The target was the flagellar protein FliT from Psychrosphaera, possibly a single domain of it: MATFLATIKSDFDTALKSKDVEQLESVLNRFDESCKTEIESEADILKKEVLIKQCITLHKQIEADLLKARHEIREQIHSAKTNGKKINKYLNV

The starting design was an 81-residue minibinder: MAKKKKKKKAKKLSPEERAKYLEALVSEFSWSRYWTHKLAVLRKLLAGSDDEEEIEEIEEEMDEAFEESEEKYEEWDEILD

In silico complex, binder last:
Amino acid sequence: MATFLATIKSDFDTALKSKDVEQLESVLNRFDESCKTEIESEADILKKEVLIKQCITLHKQIEADLLKARHEIREQIHSAKTNGKKINKYLNV
Amino acid sequence: MAKKKKKKKAKKLSPEERAKYLEALVSEFSWSRYWTHKLAVLRKLLAGSDDEEEIEEIEEEMDEAFEESEEKYEEWDEILD
């Protein structure tokens, strides 16, 4: 995986773990711009195709991670609503 | 069951023409509008909204954006492979 893509993935994982939507949006915009710039600057046709493939693969992975995060956060919210009504019981632990 | 040889002839393009086509597709696909829709649900959930109807409406918009992405990925996978 190209170096700039590894940096983007690391920054994305950090932003997602911290639940920082502003940072997520910033990283994803940088991802789009970096992919465009790096692909356009690659003169070797075979390397350009490999780079395009790597960009698409990371794009797919990021989308899957966002869907998973949505599901996990909704599950936590549903659990908190149930536990929120029981939390006074748990606090007497 | 035997796999049908589906020779959908995307191979009529030269390597240079294929790379230019894919570059244009990646550029057009990578527009920030999709990320805004996909993040809108996370924004609402993390802000602590309890409005189930609003969250479901935004989730549907997010799912539509993902569906468009999936269709593009399938098209690109056939061209690249």
């Amino acid at each position: 995986m190209a170096t700039f893509l590894a940096t983007i993935k690391s920054d994305f994982d950090t932003a997602l773990k911290s639940k920082d939507v502003e940072q997520l949006e910033s990283v994803l915009n940088r991802f789009d711009e970096s992919c465009k710039t790096e692909i356009e600057s690659e003169a070797d046709i075979l390397k350009k195709e490999v780079l395009i493939k790597q960009c698409i693969t990371l794009h797919k992975q990021i989308e899957a991670d966002l869907l998973k995060a949505r599901h996990e956060i909704r599950e936590q919210i549903h659990s908190a609503k149930t536990n929120g009504k029981k939390i006074n019981k748990y606090l007497n632990v | 069951m035997a796999k049908k040889k589906k020779k959908k002839k995307a191979k009529k393009l030269s390597p240079e023409e294929r790379a230019k086509y894919l570059e244009a597709l990646v550029s057009e696909f990578s527009w920030s509008r999709y990320w805004t829709h996909k993040l809108a649900v996370l924004r609402k959930l993390l802000a602590g909204s309890d409005d189930e109807e609003e969250i479901e409406e935004i989730e549907e918009e997010m799912d539509e954006a993902f569906e468009e992405s999936e269709e593009k990925y399938e098209e690109w996978d056939e061209i690249l492979d």

The site was almost entirely helical. Binder helix 1 lay near target I39, I45 and I52. Helix 2 ran along a hydrophobic stretch including target L24, L28, L66 and I73, while helix 3 faced target I56, K60, E63, R70 and R74. All structures and binding outcomes here came from computation, not measurement.

The first variant was A19I+V26Y+K38A. A19 had rested on target I45, V26 had grazed target I39 and I52, and K38 had formed a salt bridge with target E63. Predicted binding was much stronger, and this became the running best. I19 extended to target K48 and E49, and A38 met target L66. Y26 packed against target C35, I39, C55 and I56 and hydrogen-bonded to H59. Filling that underused patch plausibly helped, though the edits were not separated.

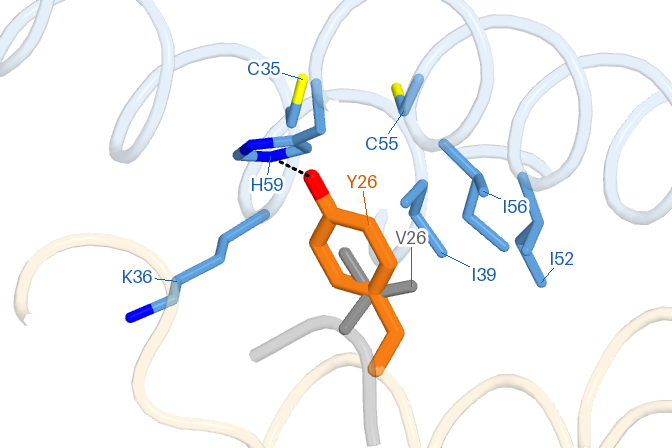
V26Y beside target C35, I39, C55, I56 and H59, with the old side chain gray, the new one orange and target residues blue. Here and below, any dashes link polar atoms that lie close in one sampled model; the description keeps to bonds found in a majority of the models.

Next came S32A, at a helix 2 position with no steady target contact. Predicted binding strengthened, and the edit was kept. Alanine made no steady contact either, so any explanation is indirect; its greater helix propensity may have steadied helix 2.

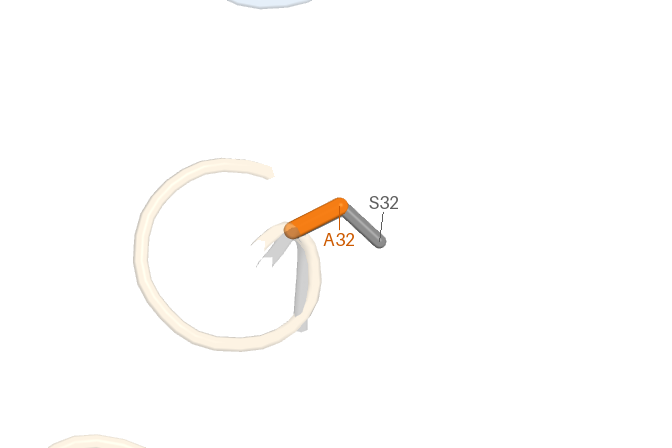
S32A, with no target residue near enough to draw.

F66Y added a hydroxyl to a ring that lay against target E63 and L67. The result was weaker predicted binding, so phenylalanine stayed. Tyrosine left target L67 and only brushed E63, and binder Y34 lost hold of target H59. The hydroxyl may have been hard to accommodate without displacing the ring.

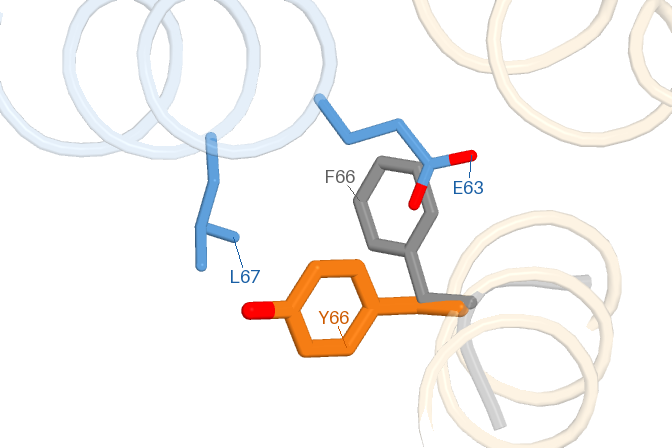
F66Y with target E63 and L67.

In Y34F+W35Y+R43E, the outgoing Y34 had hydrogen-bonded to target H59 and packed on H59, I62, E63 and L66. W35 had touched target L28, F31, D32 and H59, and R43 had bridged to target E22 and E25. Predicted binding came out stronger, and all three edits were carried forward. F34 settled on target E63, L66 and L67, while Y35 took over the hydrogen bond to H59 and reached I62 and L66. E43 kept only the contact with target V21. A better aromatic fit may have outweighed the lost salt bridges.

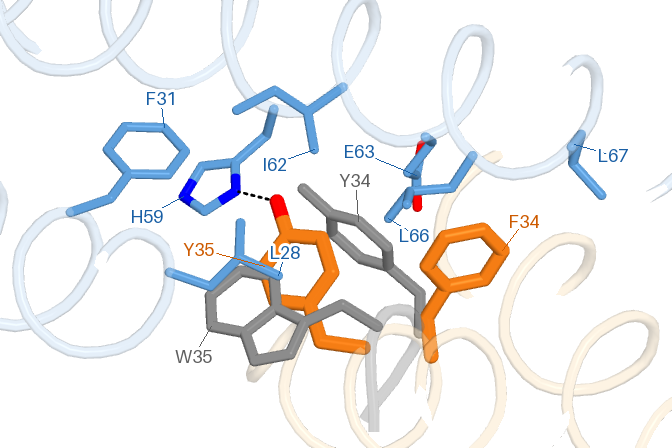
W35Y and Y34F among target L28, F31, H59, I62, E63, L66 and L67.

E23G+Y73L+L80D followed. E23 had touched target I39 and paired with K48, Y73 had covered target I56, K60 and E63 with a hydrogen bond to E63, and L80 had leaned on target E49. This variant was dropped, its predicted binding being weaker. G23 and D80 scarcely reached the target, and L73 retained only target K60, so lost contact at any of the three could have contributed.

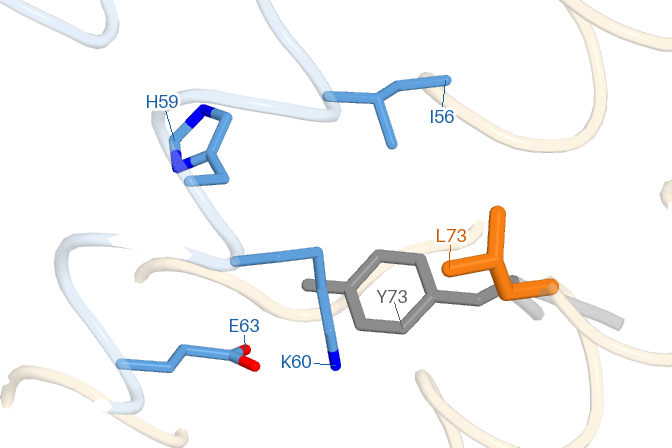
Y73L with target I56, H59, K60 and E63.

Y73L was then made alone, replacing the same ring and its bond to target E63. Predicted binding was again weaker than for the running best, showing that this edit sufficed for a loss. Leucine touched only target K60, apparently lacking both the reach and the hydroxyl of tyrosine.

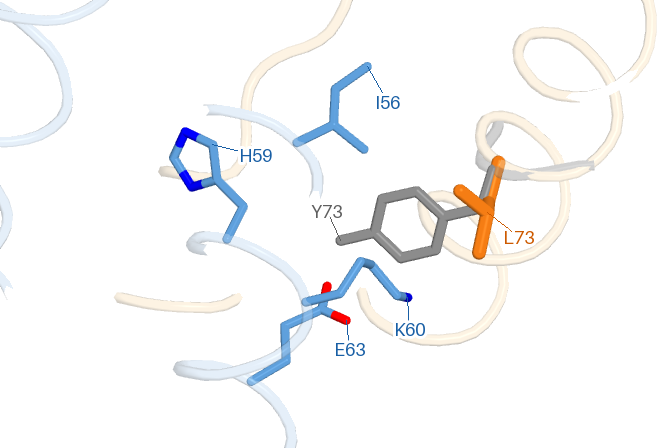
Y73L as a single edit, near target I56, H59, K60 and E63.

A2S altered a residue near the binder's N terminus that had no lasting target contact. Predicted binding was essentially unchanged, and the running best stood. Serine likewise stayed clear of the target.

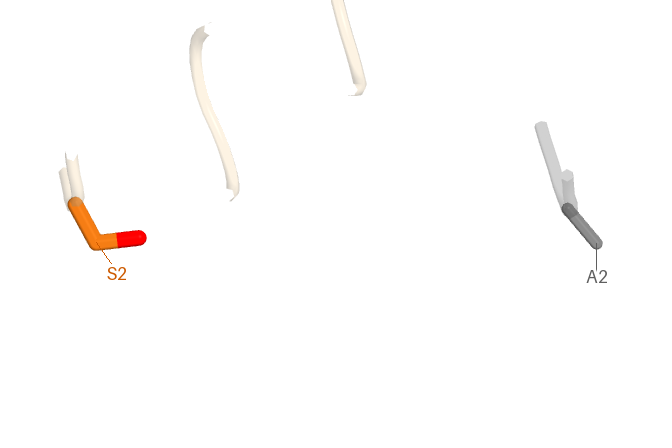
A2S, with the old binder superposed on the new pose and no target residue close enough to show.

Y35K+G48N+Y73L combined that leucine with two other edits. Y35 had sat among target L28, H59, I62 and L66, and loop residue G48 had made no steady contact. Predicted binding fell sharply, and the variant was discarded. K35 kept target L28 but turned toward N29 and D32, gaining a hydrogen bond and a salt bridge; N48 grazed target I77, and L73 touched target I56 and K60. The drop exceeded that of Y73L alone, perhaps because lysine vacated a largely hydrophobic pocket, although losing the loop glycine could also have mattered.

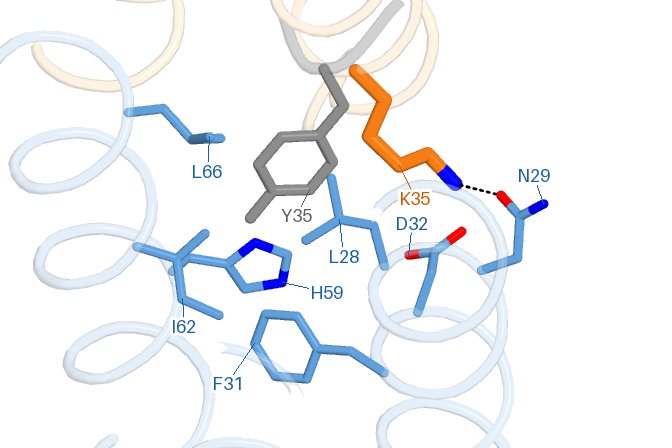
Y35K with target L28, N29, D32, H59, I62 and L66.

E52D shortened a side chain that formed a salt bridge with target R74. Predicted binding held about level, and the edit was not adopted. Aspartate lost the bridge, suggesting it contributed little, perhaps because binder E59 also paired with that arginine.

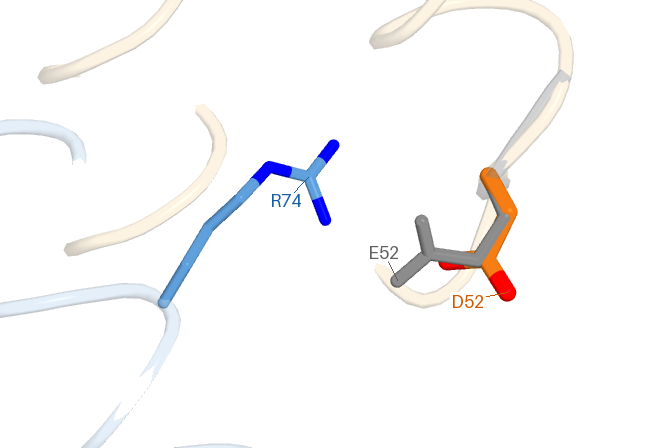
E52D and target R74.

In W31F+Y35F+E78A, W31 had lain on target H59 and E63, Y35 had hydrogen-bonded to target H59 from its pocket, and E78 had had no steady partner. There was no appreciable change in predicted binding, so the running best remained. Binder F31 preserved the tryptophan's contacts, and A78 stayed off the target. F35 lost the hydrogen bond but kept the packing, adding target F31 and D32. The ring at 35 therefore seemed more important than its hydroxyl.

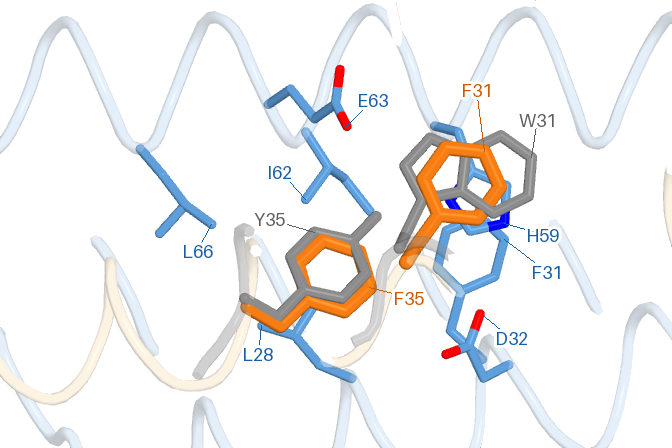
Y35F and W31F near target L28, F31, D32, H59, I62, E63 and L66.

L45K put a charge where leucine had packed against target I73, R74 and I77. It weakened predicted binding and was set aside. Lysine kept target I73 and hydrogen-bonded to the R70 backbone, but binder E52 and E59 lost salt bridges to target R74 and R70, respectively. Reduced hydrophobic cover and a positive charge beside two arginines were both plausible costs.

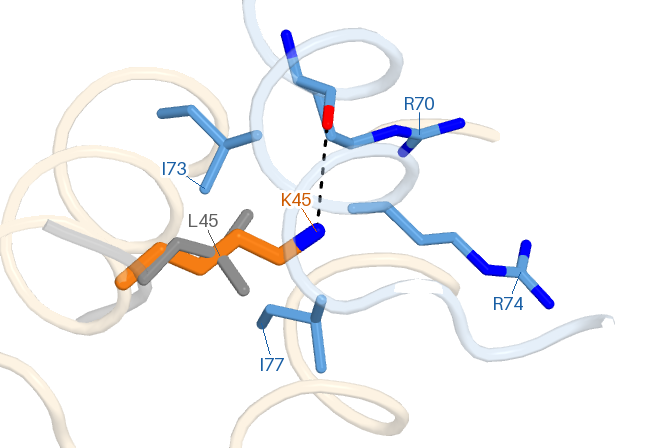
L45K with target R70, I73, R74 and I77.

L42H+W76V+L80Y replaced residues resting on target A69 and R70, on I56, and on E49, respectively. Predicted binding stayed much the same, and none was retained. H42 added target L66 and I73, V76 nearly lost target I56, and Y80 hydrogen-bonded to target E49 and packed on K53. These positions may be tolerant, or gains and losses may have cancelled.

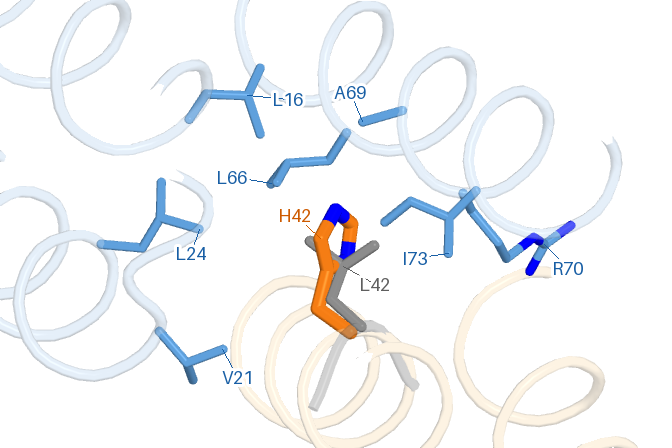
L42H among target L16, V21, L24, L66, A69, R70 and I73.

Then came Y26S+E43M+L46V. Y26 had occupied the patch around target C55, E43 had touched target V21, and L46 had spanned target K19 and I73. Weaker predicted binding left the running best in place. S26 had no steady contact, M43 still met target V21, and V46 lost target I73. Emptying the tyrosine's patch was the likeliest cause, though it was not isolated.

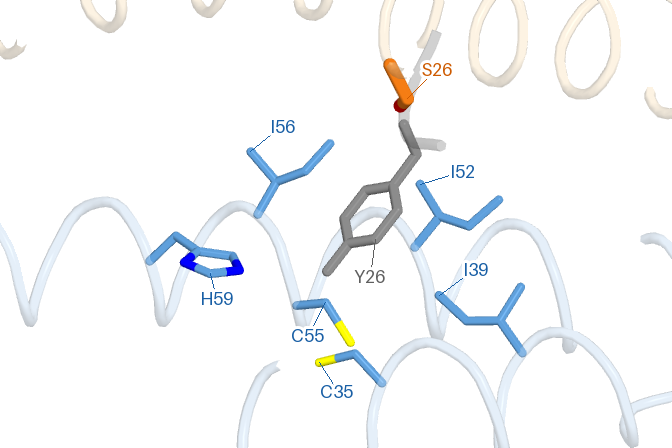
Y26S with target C35, I39, I52, C55, I56 and H59.

L39M+V41P+E52Y changed the leucine on target L24, E25 and L28, the valine on target R70, and the glutamate paired with target R74. Predicted binding was far weaker, and the edits were rejected. Yet M39 packed on target V21, L24, L28 and L66, P41 still touched R70, and Y52 reached target I77 and K81. Those contacts hardly explained the loss; proline, which cannot donate a backbone hydrogen bond, may have distorted helix 2.

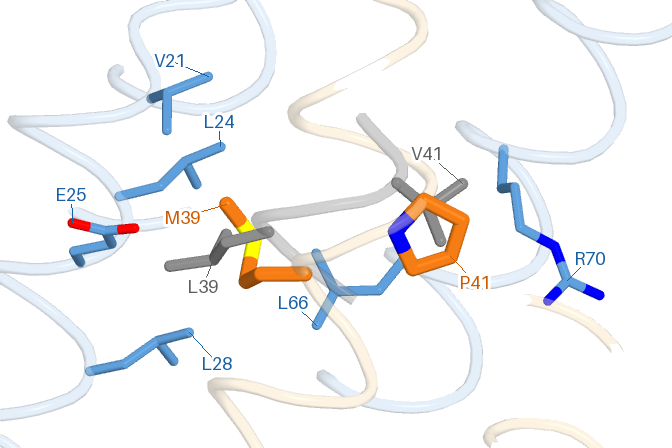
L39M and V41P near target V21, L24, E25, L28, L66 and R70.

Y26L+F66M+Y73E exchanged three rings: Y26, bonded to target H59; F66, lying on target E63 and L67; and Y73, bonded to target E63. A large loss of predicted binding ruled it out. L26 touched target I52, C55 and I56 but lost C35, I39 and H59, while M66 preserved the earlier contacts. E73 held only target K60, through a salt bridge that probably could not replace the tyrosine's broad packing.

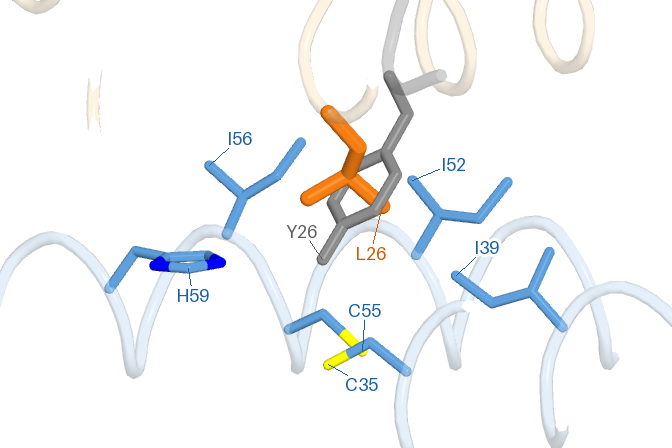
Y26L with target C35, I39, I52, C55, I56 and H59.

In L45I+L46M+F66K, L45 had covered target I73, R74 and I77, L46 had met target K19 and I73, and F66 had lain on target E63 and L67. Predicted binding weakened, and the running best was unchanged. I45 shifted to target R70 and I73, giving up R74 and I77. M46 and K66 kept their predecessors' partners, with K66 adding a salt bridge to target E63. As with L45K, leaving target I77 may have hurt, but so might losing the ring at 66.

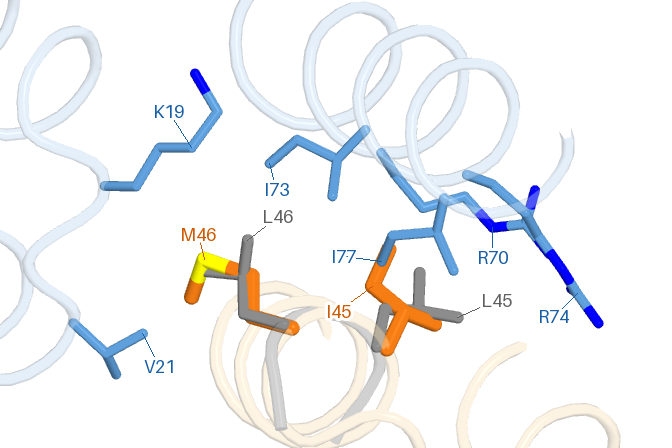
L45I and L46M near target K19, V21, R70, I73, R74 and I77.

The best design overall was the fourth variant, carrying A19I+V26Y+S32A+Y34F+W35Y+K38A+R43E, with a confidently modelled interface and much stronger predicted binding than the start: MAKKKKKKKAKKLSPEERIKYLEALYSEFSWARFYTHALAVLEKLLAGSDDEEEIEEIEEEMDEAFEESEEKYEEWDEILD

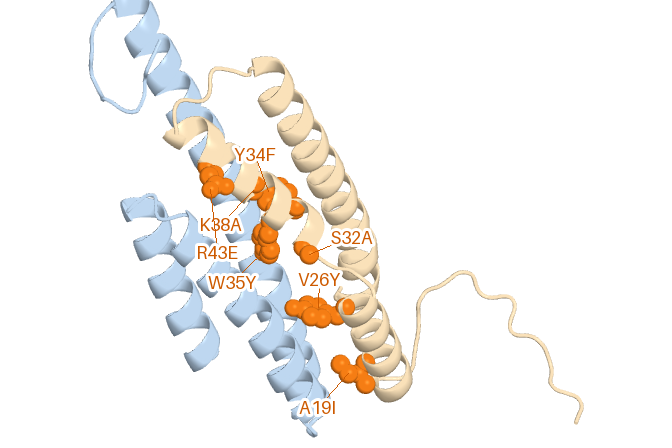
The final complex, with the target pale blue, the binder pale orange and side chains that differ from the start as orange spheres.

For this target, the predictions favor broad aromatic and aliphatic packing, edged by acidic residues facing target K48, R70 and R74. Single edits support tyrosine over leucine at binder position 73, phenylalanine over tyrosine at 66, leucine over lysine at 45, and alanine over serine at 32. Combined edits point, less firmly, to tyrosine at 26 reaching target C55 and H59, tyrosine or phenylalanine at 35 between target L28 and L66, and isoleucine, phenylalanine and alanine at 19, 34 and 38. They argue against shrinking the tyrosines at 26 and 73, placing proline within helix 2, or trading hydrophobic packing for charge: every variant that gained a salt bridge in place of an aromatic ring had weaker predicted binding.